# A nanobody against Legionella CbpM

An asparagine in a short loop stood out in the site studied on CbpM, a chaperone-modulator protein from Legionella. It offered a polar point of attachment beside a leucine-rich helical surface edged with charged residues.

Target sequence: MDKNVSFSYVEVCQKYNLSEELLTEMMEHGLFETRNLKKTQFDYFTLHKIQSAQRLQRDLGINMPGVVLVLELLEELERVRNELSILQRHVDEI

Starting nanobody: QVQLVESGGGLVQTGDSLRLSCAASGRTFDIIAMGWFRQAPGKERELVAAIAWIRGRTYYADFAKGRFTISRDNAKNMLYLRMSSLKPEDTAVYYCAALGVYLEGDDYHISLYWGQGTQVTVSS

All structures and outcomes here were computed, and none was measured. Numbering runs sequentially along each chain, without an antibody scheme.

That asparagine, the target's Asn63, formed hydrogen bonds with the backbone of the nanobody's framework residues Arg45 and Leu47. Framework Phe37 and Trp114 lay against the target's Ile62, while the binder's CDR loops covered the helix from Leu69 to Arg81. Each variant was compared with the reference, meaning the best design up to that point.

## 1. A52L and R55N

In the binder's CDR2, Ala52 grazed the target's Leu73, and Arg55 just reached its Glu76. Substituting both gave a poorer predicted binder, with no reliable docked position. Leucine may have crowded the helix, or asparagine may have been too short to reach it, but the effects could not be separated.

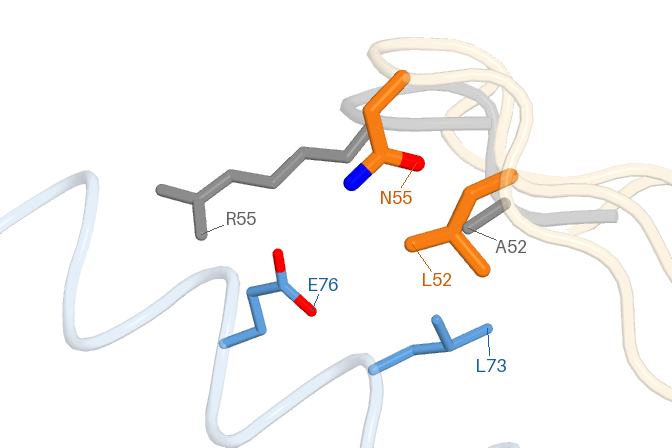
A52L and R55N near the target's Leu73 and Glu76, with old side chains in gray, new ones in orange and target residues in blue. Throughout, dashed lines are the polar contacts of just the one model drawn; the text counts only contacts that most of the models share.

## 2. L99I

Leu99 in the binder's CDR3 rested on the target's Val70 and Leu73. With isoleucine there, the variant came out far behind in the prediction and could not be placed with confidence. The two residues are isomers, so shape was the likely issue: isoleucine branches closer to the backbone.

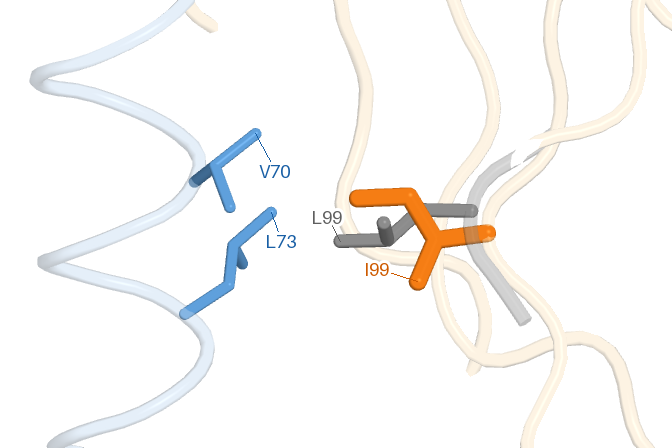
L99I overlaid on the reference pose, beside the target's Val70 and Leu73.

## 3. L99A

Alanine reduced the same binder leucine, seated against the target's Val70 and Leu73, to a methyl group. The predicted loss was large, and no dependable pose emerged. Alanine probably left a gap where leucine had covered nonpolar surface.

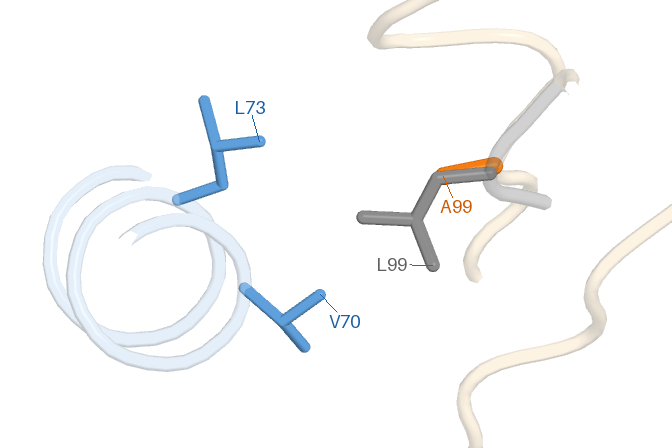
L99A superimposed on the reference pose, with the target's Val70 and Leu73.

## 4. R55Y and L99W

Aromatic rings replaced the binder's Arg55, at the fringe of the target's Glu76, and Leu99, on its Val70 and Leu73. This variant ranked far lower in silico, and its placement was uncertain. The tyrosine's share was unknown, but the results so far suggested a space at position 99 closely fitted to leucine.

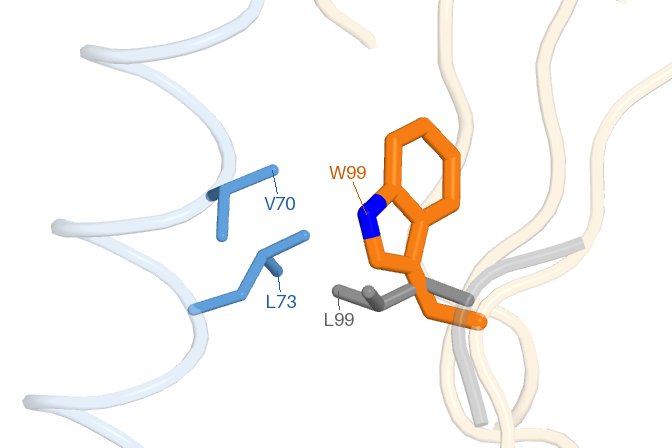
L99W laid onto the reference pose, next to the target's Val70 and Leu73.

## 5. A33Y, L103K and L112K

The binder's Ala33 in CDR1 contacted the target's Leu73. In CDR3, Leu103 lay on the target's Arg81, and Leu112 on its Leu60 and Ile62. Together the substitutions underperformed badly in silico, leaving no credible complex. Each carried a plausible cost: a bulky ring against the helix, a positive charge beside arginine, and another on nonpolar surface.

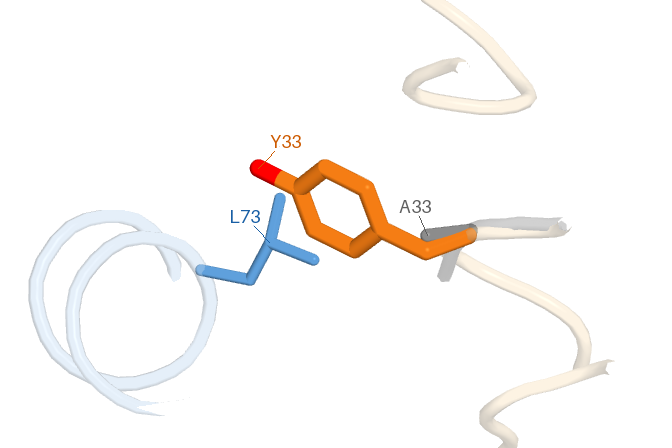
A33Y overlaid on the reference pose, near the target's Leu73.

## 6. Y108R

Tyr108 in the binder's CDR3 only brushed the target's Glu78 and Arg81. Arginine left the prediction essentially unchanged. It formed a salt bridge with Glu78 but also brought positive charge close to Arg81, so attraction and repulsion may have cancelled.

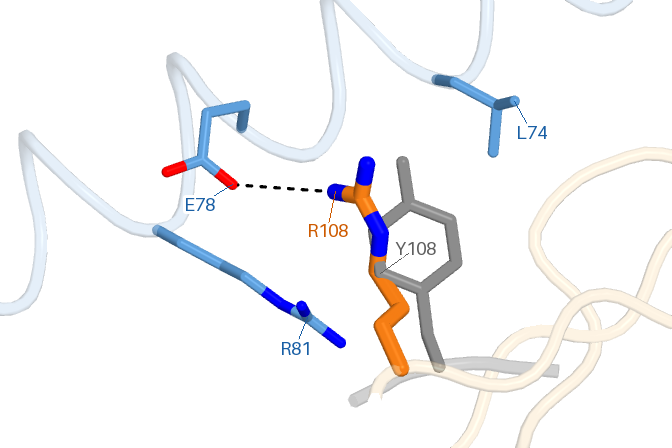
Y108R with the target's Leu74, Glu78 and Arg81.

## 7. I110M

The binder's Ile110, also in CDR3, sat against the target's Leu74. Methionine made it a poorer predicted binder, without a well-defined pose. A longer, more flexible side chain may have suited this spot less than a compact, branched one.

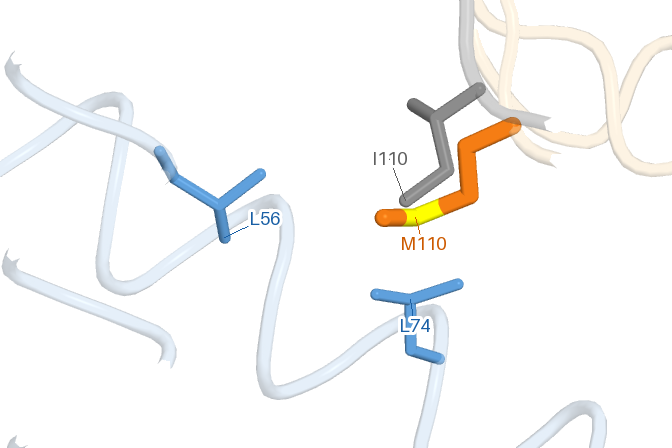
I110M beside the target's Leu56 and Leu74.

## 8. Y59E and I110H

Tyr59 in the binder's CDR2 covered the target's Leu69, while Ile110 met its Leu74. The pair of substitutions brought a large predicted loss, and the docking was unresolved. Both put polar groups against leucines, probably giving up hydrophobic contact, though neither was tested alone.

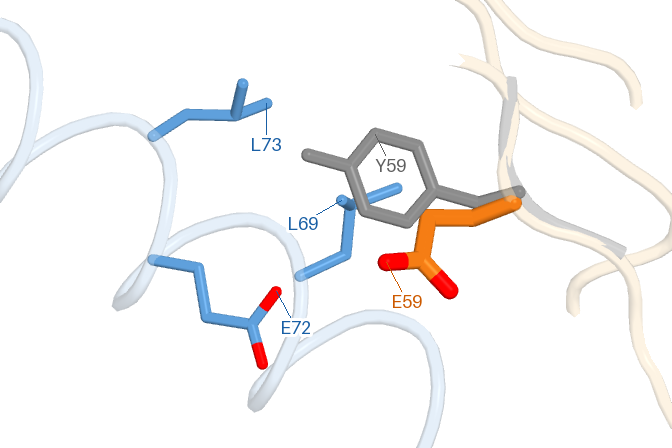
Y59E superimposed on the reference pose, with the target's Leu69, Glu72 and Leu73.

## 9. G56S

Gly56 in the binder's CDR2 had no consistent contact with the target. The serine variant came out ahead in the prediction and became the reference.

Serine made no lasting contact either. Elsewhere, the binder's Ile54 settled against the target's Glu76 and its Tyr108 against Glu78, while its Ile32 eased off the target's Leu73. Replacing a flexible glycine may have steadied the loop, an indirect effect that the contacts could not establish.

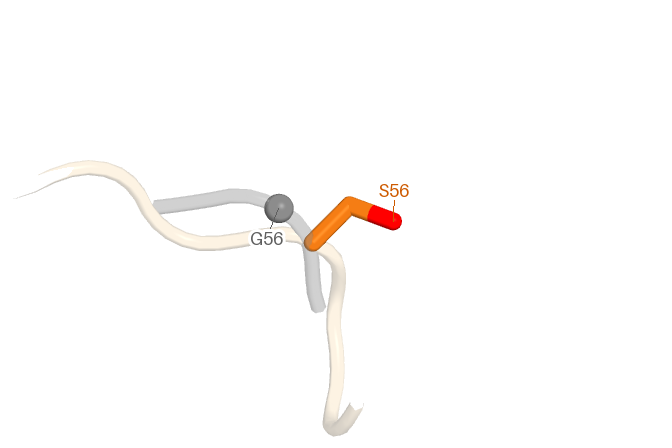
G56S, with no target residue close enough to be drawn.

## 10. V101I

In the new reference, Val101 of the binder's CDR3 lay against the target's Leu74 and Leu77. Adding a carbon with isoleucine ranked lower in silico. The same leucines remained in contact, and a like-charge approach between the binder's Glu44 and the target's Glu25 disappeared, so the contacts did not explain the loss.

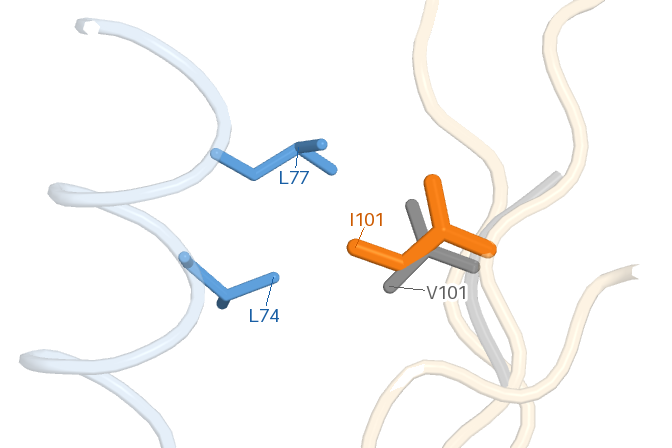
V101I against the target's Leu74 and Leu77.

## 11. R55H

By this stage the binder's Arg55 formed a salt bridge with the target's Glu76. The histidine variant was about level in the prediction and was not carried forward. Histidine scarcely reached Glu76, suggesting that the bridge added little, as is common for charge pairs exposed to water.

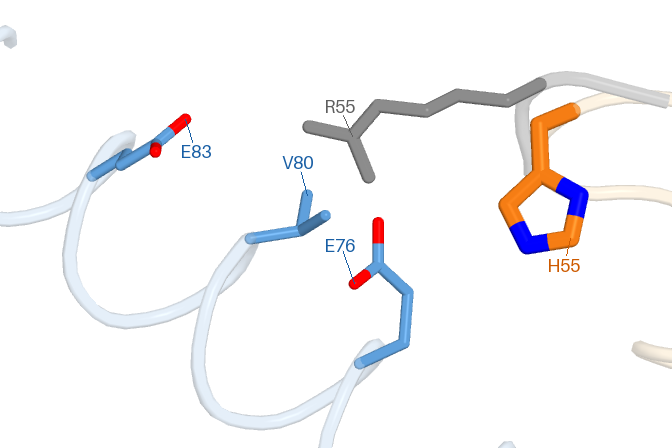
R55H near the target's Glu76, Val80 and Glu83.

## 12. M34L and Y108D

Met34 in the binder's CDR1 made no steady contact. Its Tyr108 now leaned on the target's Leu77 and Glu78 and hydrogen-bonded to the latter. The double substitution gave a better predicted binder, which took over as the reference.

Leu34 stayed out of the interface, while Asp108 formed a salt bridge with the target's Arg81 despite lying near Glu78. As with arginine at this position, attraction came with repulsion. The balance may have been more favorable here, or Leu34 may have helped from within the fold.

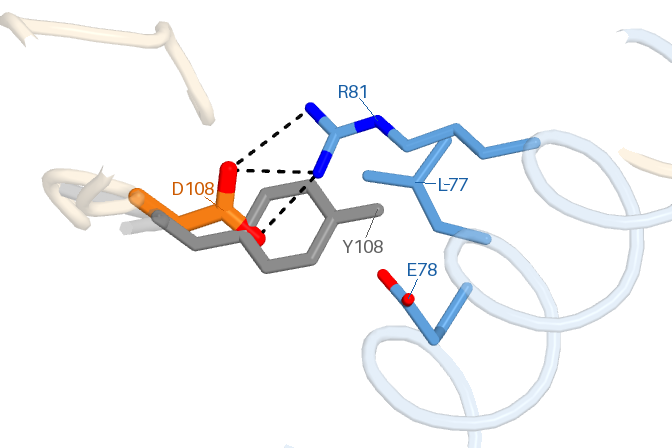
Y108D with the target's Leu77, Glu78 and Arg81.

## 13. F29D, I110V and S111T

Of these binder residues, Ile110 touched the target's Leu74, while Phe29 in CDR1 and Ser111 in CDR3 had no regular partner. The variant outperformed the reference in silico, and all three substitutions were kept.

Val110 contacted the target's Leu56 as well as Leu74, whereas Asp29 and Thr111 remained without partners. The binder's Ala52 closed onto the target's Leu73, and its Phe37 left the target's Gly66. A smaller branched residue may have let CDR3 sit more snugly, but valine's contribution was not isolated.

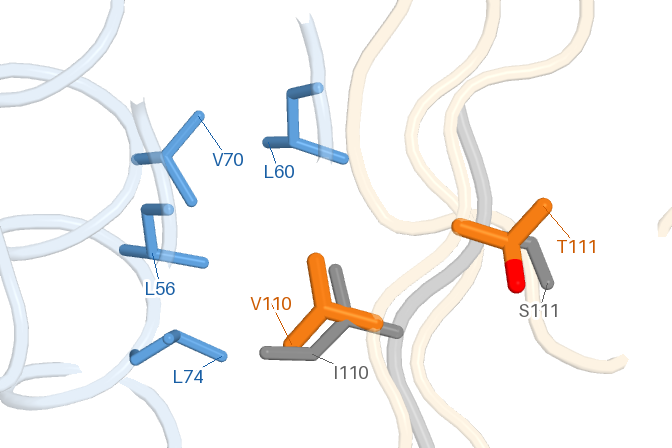
I110V and S111T near the target's Leu56, Leu60, Val70 and Leu74.

## 14. A50I and R55K

In the binder's CDR2, Ala50 skimmed the target's Leu69, and Arg55 both lay against Glu76 and formed a salt bridge with it. This combination came out behind in the prediction. Ile50 made fuller contact with Leu69, and Lys55 kept the bridge but lost the packing. Since histidine had been tolerated at position 55, crowding by isoleucine was a plausible, unproven cause.

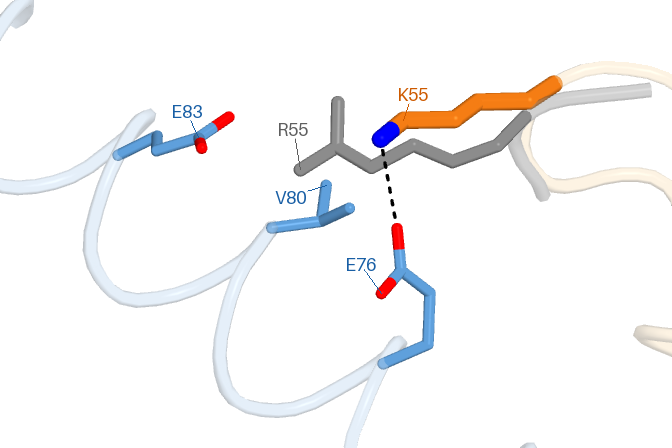
R55K beside the target's Glu76, Val80 and Glu83.

## 15. I32L, G100D and D106G

The binder's Ile32 in CDR1 was only lightly in touch with the target's Leu73 and Leu77, and Gly100 and Asp106 in CDR3 had no stable contacts. The substitutions produced no clear predicted gain or loss, and the reference stood.

Leu32 pressed against both leucines, the binder's Leu47 gained the target's Pro65, and positions 100 and 106 stayed unengaged. However, the binder's Ala52, Ile54 and Arg55 lost packing on the target's Leu73, Leu77 and Glu76, respectively. Contact seemed to have been redistributed.

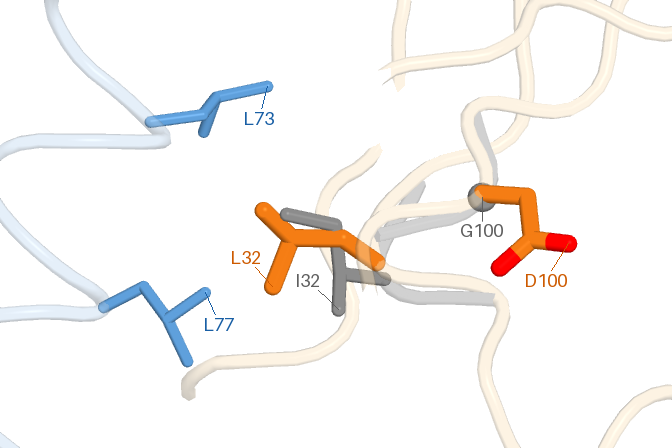
I32L and G100D near the target's Leu73 and Leu77.

## 16. I32L, V101R and L112V

The binder's Ile32 grazed the target's Leu73 and Leu77, its Val101 lay on Leu74 and Leu77, and its Leu112 spanned Leu60 and Ile62. The variant was a much poorer predicted binder.

Leu32 contacted only Leu77. Arg101 kept Leu77 but lost Leu74 and approached the like-charged Arg81, while Val112 held Leu60 but no longer reached Ile62. The binder's Phe37 and Ile54 gained the target's Gly66 and Val80, but CDR2 loosened from Leu73 and Glu76. Because I32L had appeared in a neutral variant, the CDR3 substitutions were the likelier causes.

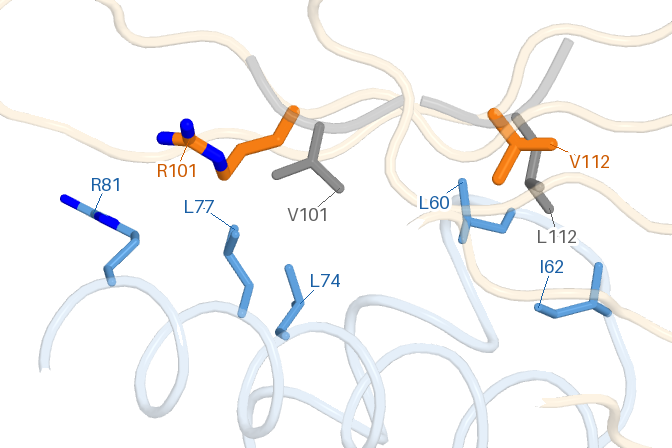
V101R and L112V with the target's Leu60, Ile62, Leu74, Leu77 and Arg81.

## 17. A33W, V110W and L112Y

Large aromatics replaced the binder's Ala33, which by now just touched the target's Leu73, Val110, on its Leu56 and Leu74, and Leu112, on its Leu60 and Ile62. The result ranked far lower in silico, with no trustworthy binding arrangement. The combined bulk probably kept the surfaces from meeting.

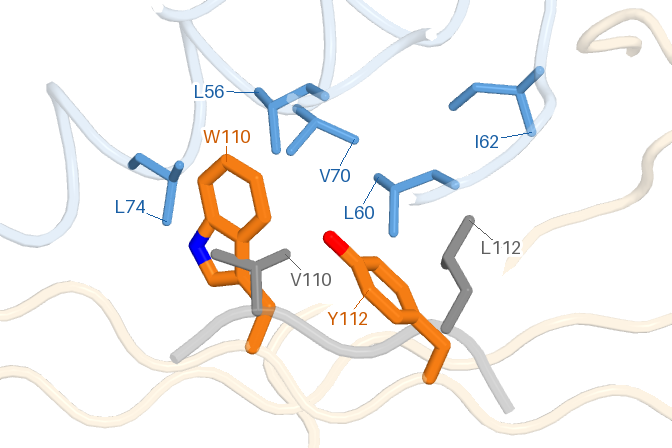
V110W and L112Y overlaid on the reference pose, among the target's Leu56, Leu60, Ile62, Val70 and Leu74.

## 18. I32L, W53R and R57K

The binder's Ile32 again began at the edge of the target's Leu73 and Leu77, while Trp53 and Arg57 in CDR2 made no persistent contact. The prediction hardly moved, so the reference was retained. Arg53 and Lys57 found no partners. Leu32 engaged both leucines, but the binder's Ala52 and Arg55 lost packing on the target's Leu73 and Glu76, apparently another even trade.

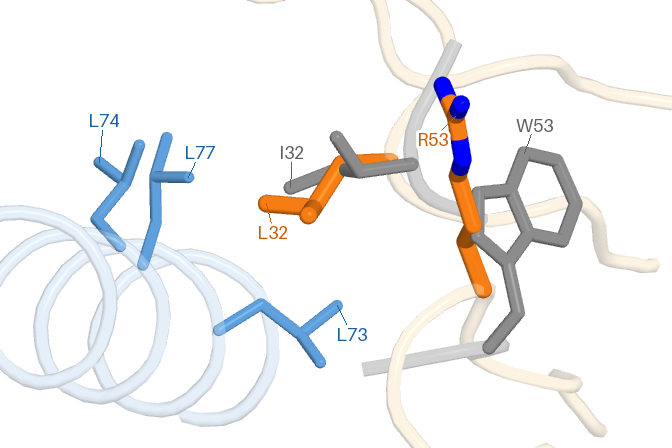
I32L and W53R near the target's Leu73, Leu74 and Leu77.

## The resulting design

The best design was variant 13, carrying F29D, M34L, G56S, Y108D, I110V and S111T. It was a far better predicted binder than the starting nanobody, although confidence in its modelled interface was only moderate.

Final nanobody: QVQLVESGGGLVQTGDSLRLSCAASGRTDDIIALGWFRQAPGKERELVAAIAWIRSRTYYADFAKGRFTISRDNAKNMLYLRMSSLKPEDTAVYYCAALGVYLEGDDDHVTLYWGQGTQVTVSS

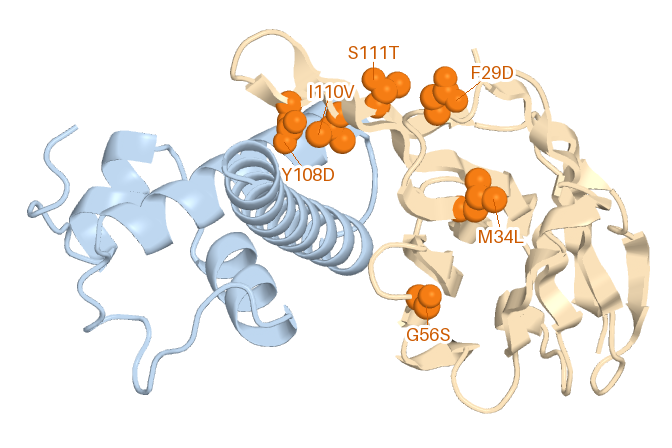
The final complex, with the target in pale blue, the binder in pale orange and side chains that differ from the start as orange spheres.

## What the predictions favored against CbpM

The predictions favored closely fitted aliphatic side chains in the binder's CDR3: leucine at 99 for the target's Val70 and Leu73, and valine at 101 for its Leu74 and Leu77. With evidence only from combined substitutions, they also favored valine at 110 for the target's Leu56 and Leu74, and leucine at 112 for its Leu60 and Ile62.

The binder's framework supplied backbone hydrogen bonds from Arg45 and Leu47 to the target's Asn63, and aromatic packing from Phe37 and Trp114 on Ile62. These persisted but were never varied. In CDR2, Tyr59 covered the target's Leu69 and Leu73, and the small Ala52 fitted against Leu73. Serine was preferred to glycine at binder position 56, despite making no steady contact.

The charged rim was more forgiving. Aspartate at binder position 108, paired with the target's Arg81, belonged to the best design, while the salt bridge to its Glu76 appeared optional. The modelled changes to avoid were departures from leucine at 99, longer side chains at 101 or 110, and combinations that put charge or extra bulk against the target's nonpolar surface.